# A nanobody against a DM13 domain-containing protein

A phenylalanine on a beta strand offered its ring to the nanobody we followed. It belongs to our target, a DM13 domain-containing protein from Tylenchomorpha, of which we may be seeing just one domain. All structures and outcomes here were predicted by computer, and none was checked by experiment.

The target: MLQSGPIKVLDTKTIEVTEFTFLSDNLPAWFMVGKEIMPNAKGHIVPIFDKINKSFNCDSLREYHNETVTLRLPDPFDIKDVFWFAIFSIPRNIPLSHIYLPYNDMQLPPDLVNLQTPQCIWRRNIA

The starting nanobody: DVQLVESGGGLVQPGGSLRLSCAASESIVSKNSMAWYRQGPGEQRELVAVIYRSGRRIYADSVKGRFTISRDNAKNMVYLLMSNLRPEDTAVYYCNRLDKGPWGQGTQVTVSS

Backbone model:
């Protein structure tokens, strides 16, 4: 099960996914963004931002049950630098869902949080 | 009420060129990011090229360097200049706003030796 309410672009760095439900069947997935015309594994993992602890989570998605999730684009990217936003399984090399982000010339609120946002790296575990 | 009329398709030999046109109703072209899609026999419609309102362009890897998307806001027109055409470019081509319906009838491009 993969559902959400509206995807909200709150500022140049922040995406909010409302009413997010994700019931994984052992399928590792991440929020990702990229510059290409279609989602692919060359995209960039978008960490989940914990507003309370001011911390970032780069792990694959856990199960979610109608929760609002706050995301921040990894440095140095912002909304104008990317074209697609997706839930993507890197090991399976498939998008589970995606939308386009045509905000490259739109006026967006500036990022007032101004925290360094990590570049999340996924590595296949090879023995 | 959005209307989109594609034209300029036809039969062409490999290596040939075509220029597709898309006439849009009202001020659709100036107010939106515009795109060309294509759909081959038995395939899903795929995004081929995008032109942002800013003029930035994005292309599918399969057409990069061979196709050029452009627009004329004053005429409410979007164009796709296709060069060095290949048999795999055979499809019905559609223009539209990004990820929106409704769709026009499209224009058939056939690349055959």
């Amino acid at each position: 099960m993969l559902q959400s309410g509206p995807i909200k672009v709150l500022d140049t760095k922040t995406i909010e996914v409302t009413e997010f439900t994700f019931l994984s069947d052992n399928l590792p997935a991440w929020f990702m963004v990229g510059k290409e015309i279609m989602p692919n594994a060359k995209g960039h993992i978008v960490p989940i931002f914990d507003k309370i602890n001011k911390s970032f989570n780069c792990d694959s998605l856990r199960e979610y049950h109608n929760e609002t999730v706050t995301l921040r684009l990894p440095d140095p990217f912002d909304i104008k630098d990317v074209f697609w936003f997706a839930i993507f399984s890197i090991p399976r090399n498939i998008p589970l869902s995606h939308i386009y982000l045509p905000y490259n010339d739109m006026q967006l609120p500036p990022d007032l949080v101004n925290l360094q946002t990590p570049q999340c790296i996924w590595r296949r575990n090879i023995a | 009420d959005v209307q989109l009329v594609e034209s300029g398709g036809g039969l062409v030999q490999p290596g040939g060129s075509l220029r597709l046109s898309c006439a849009a109703s009202e001020s659709i072209v100036s107010k939106n990011s515009m795109a060309w899609y294509r759909q081959g026999p038995g395939e899903q419609r795929e995004l081929v090229a995008v032109i942002y309102r800013s003029g930035r362009r994005i292309y599918a890897d399969s057409v990069k360097g061979r196709f050029t998307i452009s627009r004329d806001n004053a005429k409410n027109m979007v164009y796709l200049l296709m060069s060095n055409l290949r048999p795999e470019d055979t499809a019905v081509y559609y223009c539209n706003r990004l990820d929106k319906g409704p769709w026009g009838q499209g224009t058939q491009v056939t690349v055959s030796s």

Numbering runs sequentially along each chain, without an antibody scheme. That phenylalanine was F83, with the target's I37 and Y100 in the same site. Every round made changes to the binder and was compared with the template, the best design up to then.

## CDR2 and CDR3

Round 1 combined Y52->L + S54->F + D99->E. Y52 had rested on the target's F83 and N104, S54 had hydrogen-bonded to N104 and D105, and D99 had touched Y100. Computed binding went up, and this became the template. L52 lay against F83 and P102, F54 met Q107, and the longer E99 reached a hydrogen bond with the target's H98. The binder's D61 also gained a salt bridge to the target's K42. We could not credit any single change.

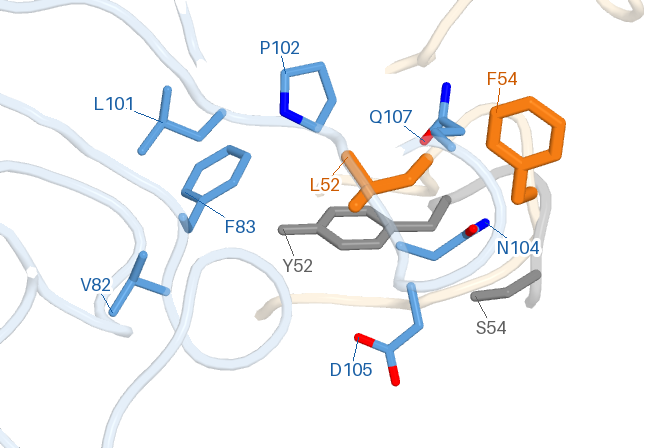
Y52->L + S54->F near the target's F83, P102, N104 and Q107, with old side chains gray, new ones orange and target residues blue. In every panel, a dashed line is a polar contact in that particular model; the text follows the consensus of the predictions, so the two can differ.

Round 2 tried R56->K, where the arginine had hydrogen-bonded to the backbone of the target's K80. The ranking hardly moved, so the template stayed. Lysine found no lasting partner and the D61 salt bridge vanished, suggesting that neither contact counted for much here.

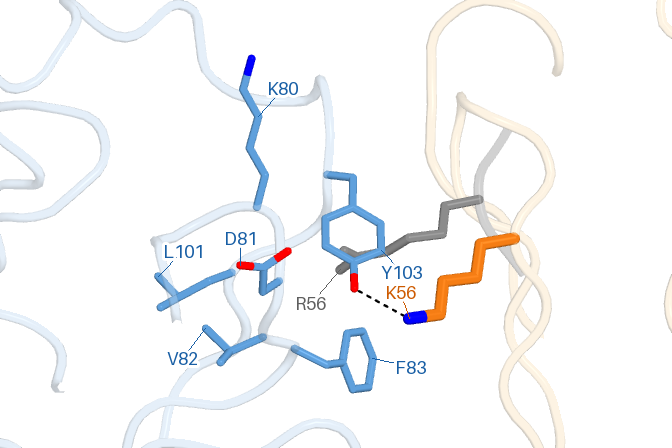
R56->K beside the target's K80, V82 and F83.

In round 3, L98->M replaced a CDR3 leucine lying against the target's F83 and Y100. It scored below the template. Methionine touched the same two rings, so the contacts left the drop unexplained.

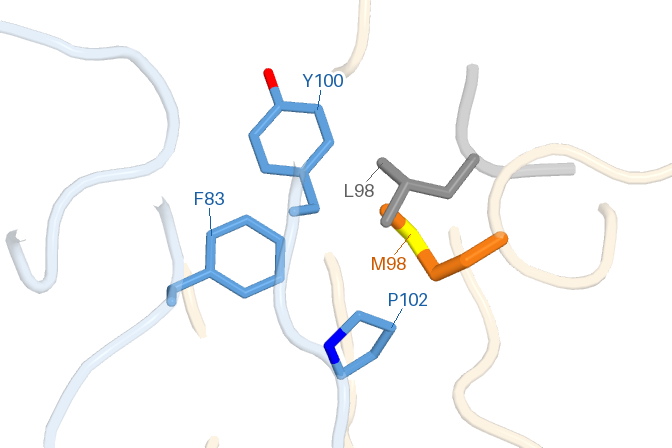
L98->M with the target's F83, Y100 and P102.

## CDR1

Round 4 made S30->R, at a serine with no regular contact with the target. Computed binding held level. Arginine made none either, so the position probably lay outside the interface, and we kept serine.

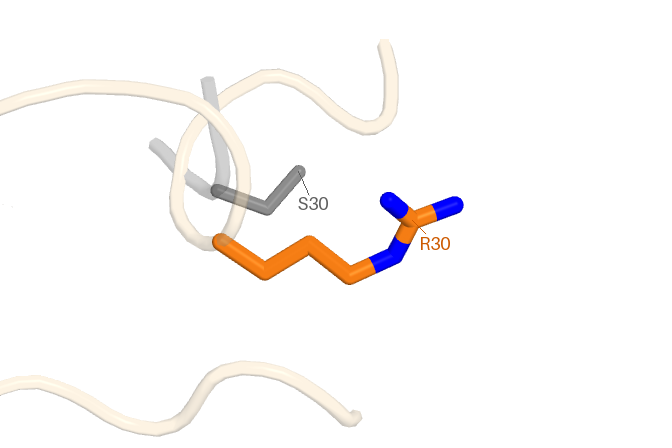
S30->R, with no target residue near enough to draw.

## Around the target's F83 and Y100

Round 5 brought L52->R + L98->Q + E99->D. Both leucines had touched the target's F83, and E99 had bonded to its H98. The variant ranked far lower, and the prediction could not place it reliably. Polar groups may have suited the aromatic surface poorly, though the three changes could not be separated.

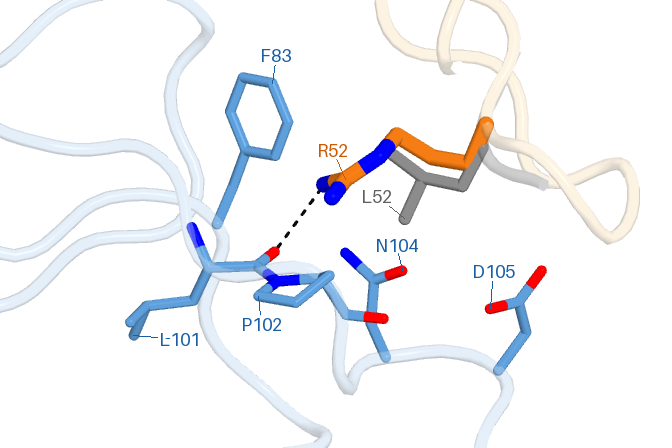
L52->R among the target's F83, P102 and N104.

Y59->L, in round 6, altered a tyrosine that only grazed the target's I37. It scored about level and was not kept. Leucine grazed I37 too, and although the binder's A60 gained contact there, position 59 seemed peripheral.

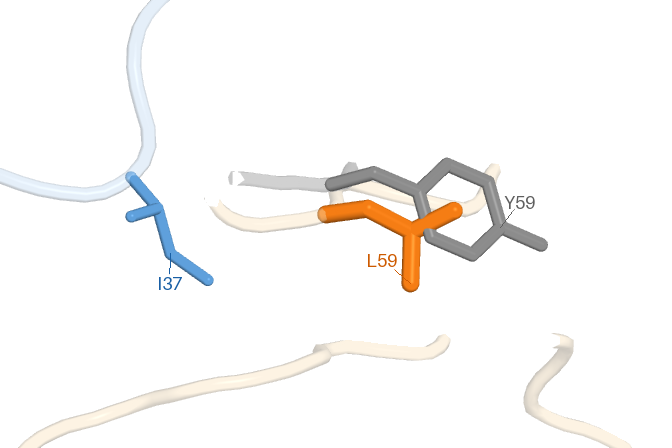
Y59->L next to the target's I37.

Round 7 was E99->Y, at the glutamate that bonded to the target's H98 and leaned on Y100. Computed binding went down. Tyrosine touched the target's I99 and Y100, but its hydrogen bond went to the backbone of H98, and the D61 salt bridge was lost. A carboxylate may simply have been the better partner for histidine.

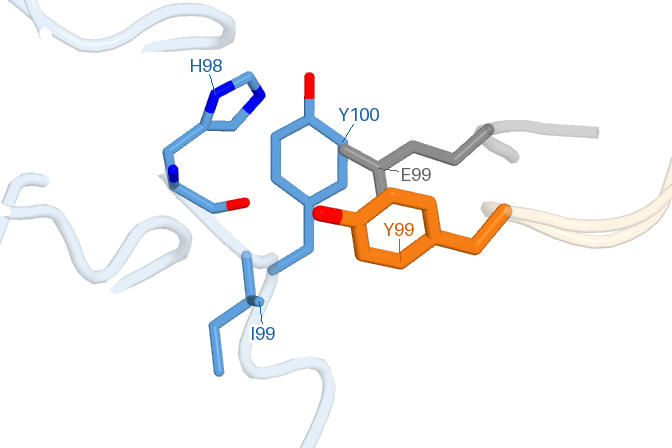
E99->Y with the target's H98, I99 and Y100.

Round 8 joined V50->L + L52->F + F54->L. V50 had touched the target's I37 and F83, L52 its F83 and P102, and F54 its Q107. Together they ranked lower. L50 lost I37, F52 added N104, and L54 traded Q107 for D105. All three remained hydrophobic, so shape probably mattered, though we could not tell where.

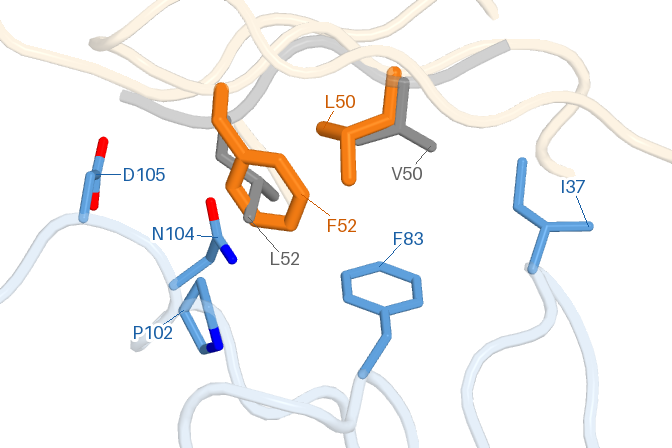
L52->F + V50->L with the target's I37, F83 and P102.

Round 9 applied L52->G + I58->T + L98->Y to three residues that touched the target's F83, with I58 also on I37. The design scored far below the template, without a dependable bound arrangement. Shrinking two side chains and enlarging a third may have spoiled the fit around the ring.

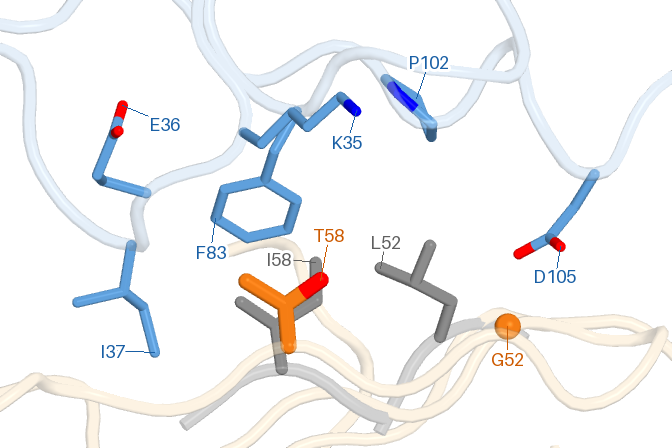
I58->T + L52->G near the target's I37, F83 and P102.

Round 10 returned to the glutamate at the target's H98 and Y100, with E99->W. Computed binding fell sharply. No trustworthy complex emerged, but tryptophan is bulky and lacks the carboxylate, which fitted the milder loss with tyrosine.

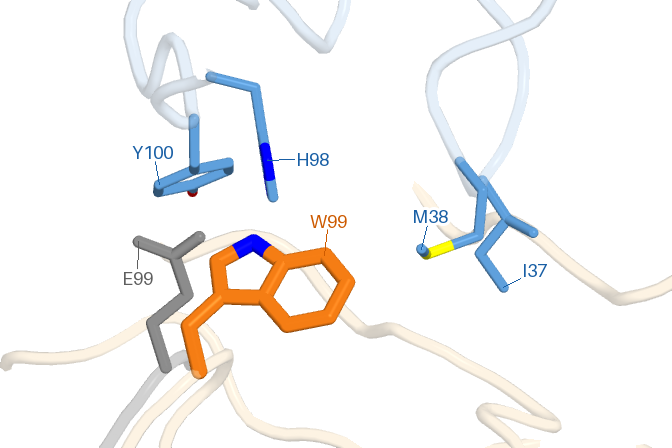
E99->W near the target's M38, H98 and Y100.

## CDR2 and the target's loops

Round 11 tested I58->N, where isoleucine had sat against the target's I37 and F83. This ranked far higher and became the template. Asparagine kept both contacts and added a hydrogen bond to the backbone of the target's K35. Nearby, the binder's R56 gained F83 and a bond to the L101 backbone, while L52 gained Y100 and L98 left F83. The small amide probably anchored CDR2 and helped its neighbors settle.

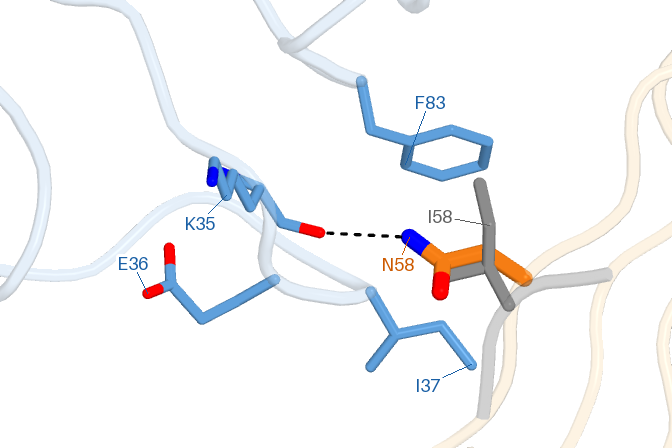
I58->N beside the target's K35, E36, I37 and F83.

Round 12 combined R56->Q + R57->E + E99->V. By then R56 bonded to the target's backbone at K80, V82 and L101, R57 only brushed F83, and E99 bonded to H98 and Y100. The variant ranked far lower, and its placement was uncertain. Removing two hydrogen-bonding anchors at once was a plausible cause.

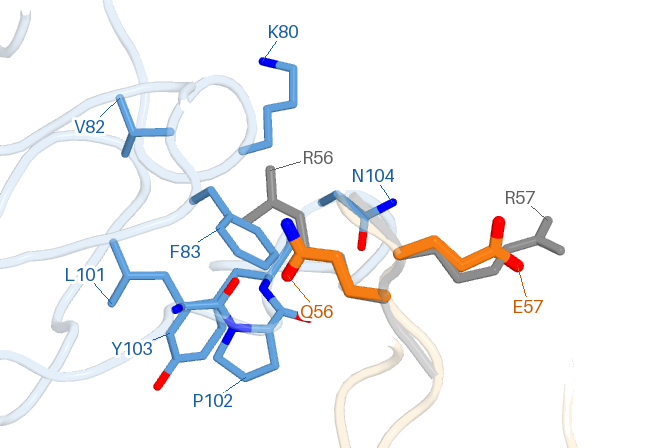
R56->Q + R57->E, laid onto the template's pose, with the target's K80, V82, F83 and L101.

Round 13 took R56->K alone, replacing the arginine with those backbone bonds. Computed binding went up, and we had a new template. Lysine bonded to the backbone of the target's I79, V82, L101 and Y103, and lay along K80, F83 and P102. The binder's F54 gained Y103 and a backbone bond to N104. A compact ammonium group probably suited this cluster of carbonyl oxygens. The same change had been neutral in round 2, so N58 had apparently positioned the loop to use it.

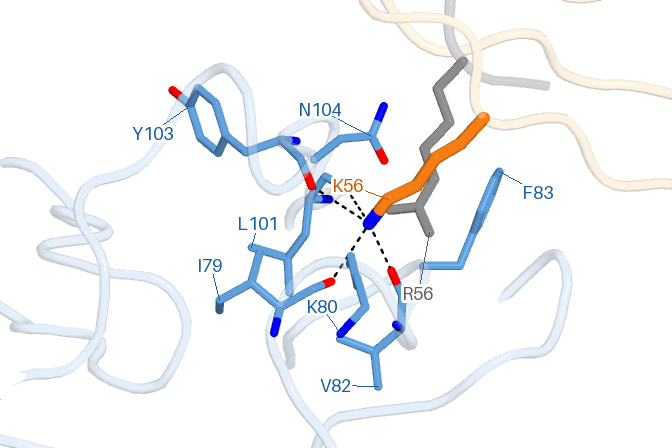
R56->K among the target's I79, V82, L101 and Y103.

## Contacts along the target's Y100 to Y103

In round 14, L98->R replaced the binder leucine resting on the target's Y100. It scored far below the template. Arginine held no stable contact, and the neighboring E99 lost its hydrogen bonds to H98 and Y100. Since methionine had also fallen short, leucine's compact, branched shape seemed to matter, perhaps by steadying E99.

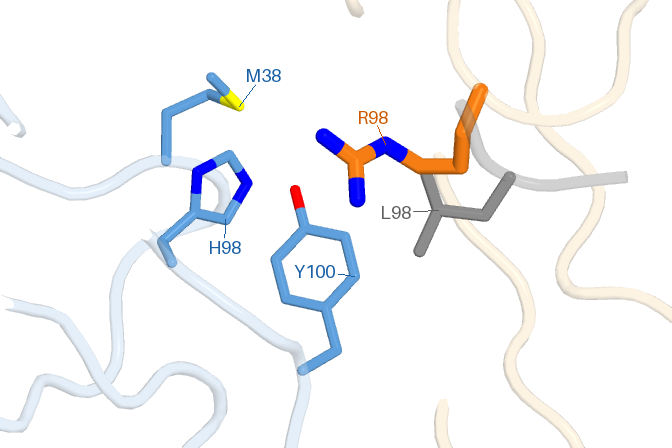
L98->R with the target's M38, H98 and Y100.

Round 15 made L52->T, at a leucine spanning the target's F83, Y100 and P102. Computed binding dropped steeply. Threonine reached only F83, and the binder's K56 lost its hold on I79 and K80. It was probably too short and polar to fill this hydrophobic spot.

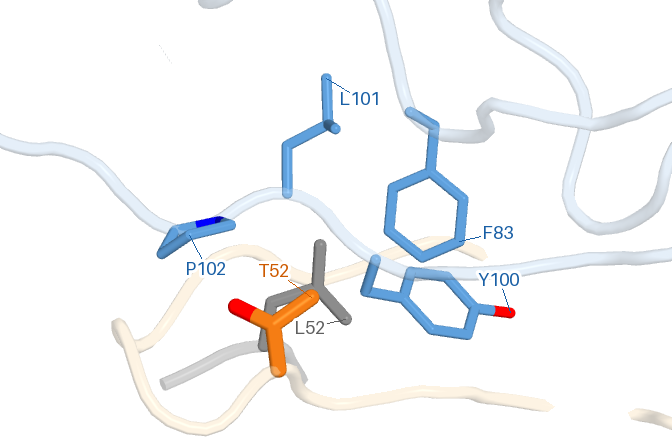
L52->T with the target's F83, Y100 and P102.

K56->I, in round 16, replaced the lysine bonded to the target's backbone from I79 to Y103. The design ranked far lower. Isoleucine touched only N104, and the binder's L52 and F54 both slipped off P102. A hydrocarbon side chain cannot donate hydrogen bonds, which likely cost CDR2 an anchor.

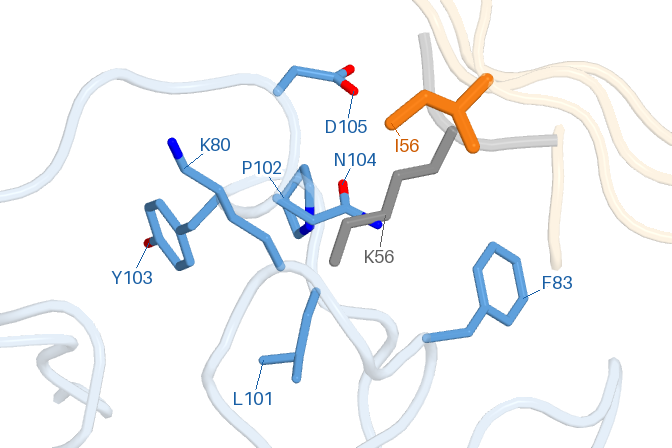
K56->I near the target's K80, L101, Y103 and N104.

## What this target wants

The best design came from round 13 and carried Y52->L + S54->F + R56->K + I58->N + D99->E. It ranked far above the start, with a confidently predicted interface.

Its sequence: DVQLVESGGGLVQPGGSLRLSCAASESIVSKNSMAWYRQGPGEQRELVAVILRFGKRNYADSVKGRFTISRDNAKNMVYLLMSNLRPEDTAVYYCNRLEKGPWGQGTQVTVSS

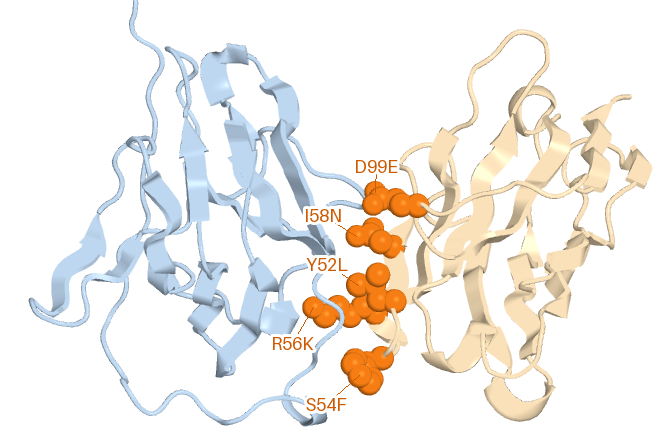
The whole final complex, with the target pale blue, the binder pale orange and side chains that differ from the start as orange spheres.

The predictions favored a hydrophobic center held by polar anchors. In the center, binder L52 covered the target's F83, Y100 and P102, and binder L98 rested on Y100. The binder's V50 and L47 met I37, and its F54 lay over P102, Y103 and Q107, though none of these three was tested alone.

For anchors, the predictions favored asparagine at binder position 58, bonding to the backbone of the target's K35 and E36, and, with that in place, lysine at 56 among the backbone carbonyls. Glutamate at 99 suited the target's H98 and Y100. They disfavored a small polar residue at 52, a hydrophobic one at 56, methionine or arginine at 98, and aromatic rings at 99, while the changes tried at 30 and 59 made little difference.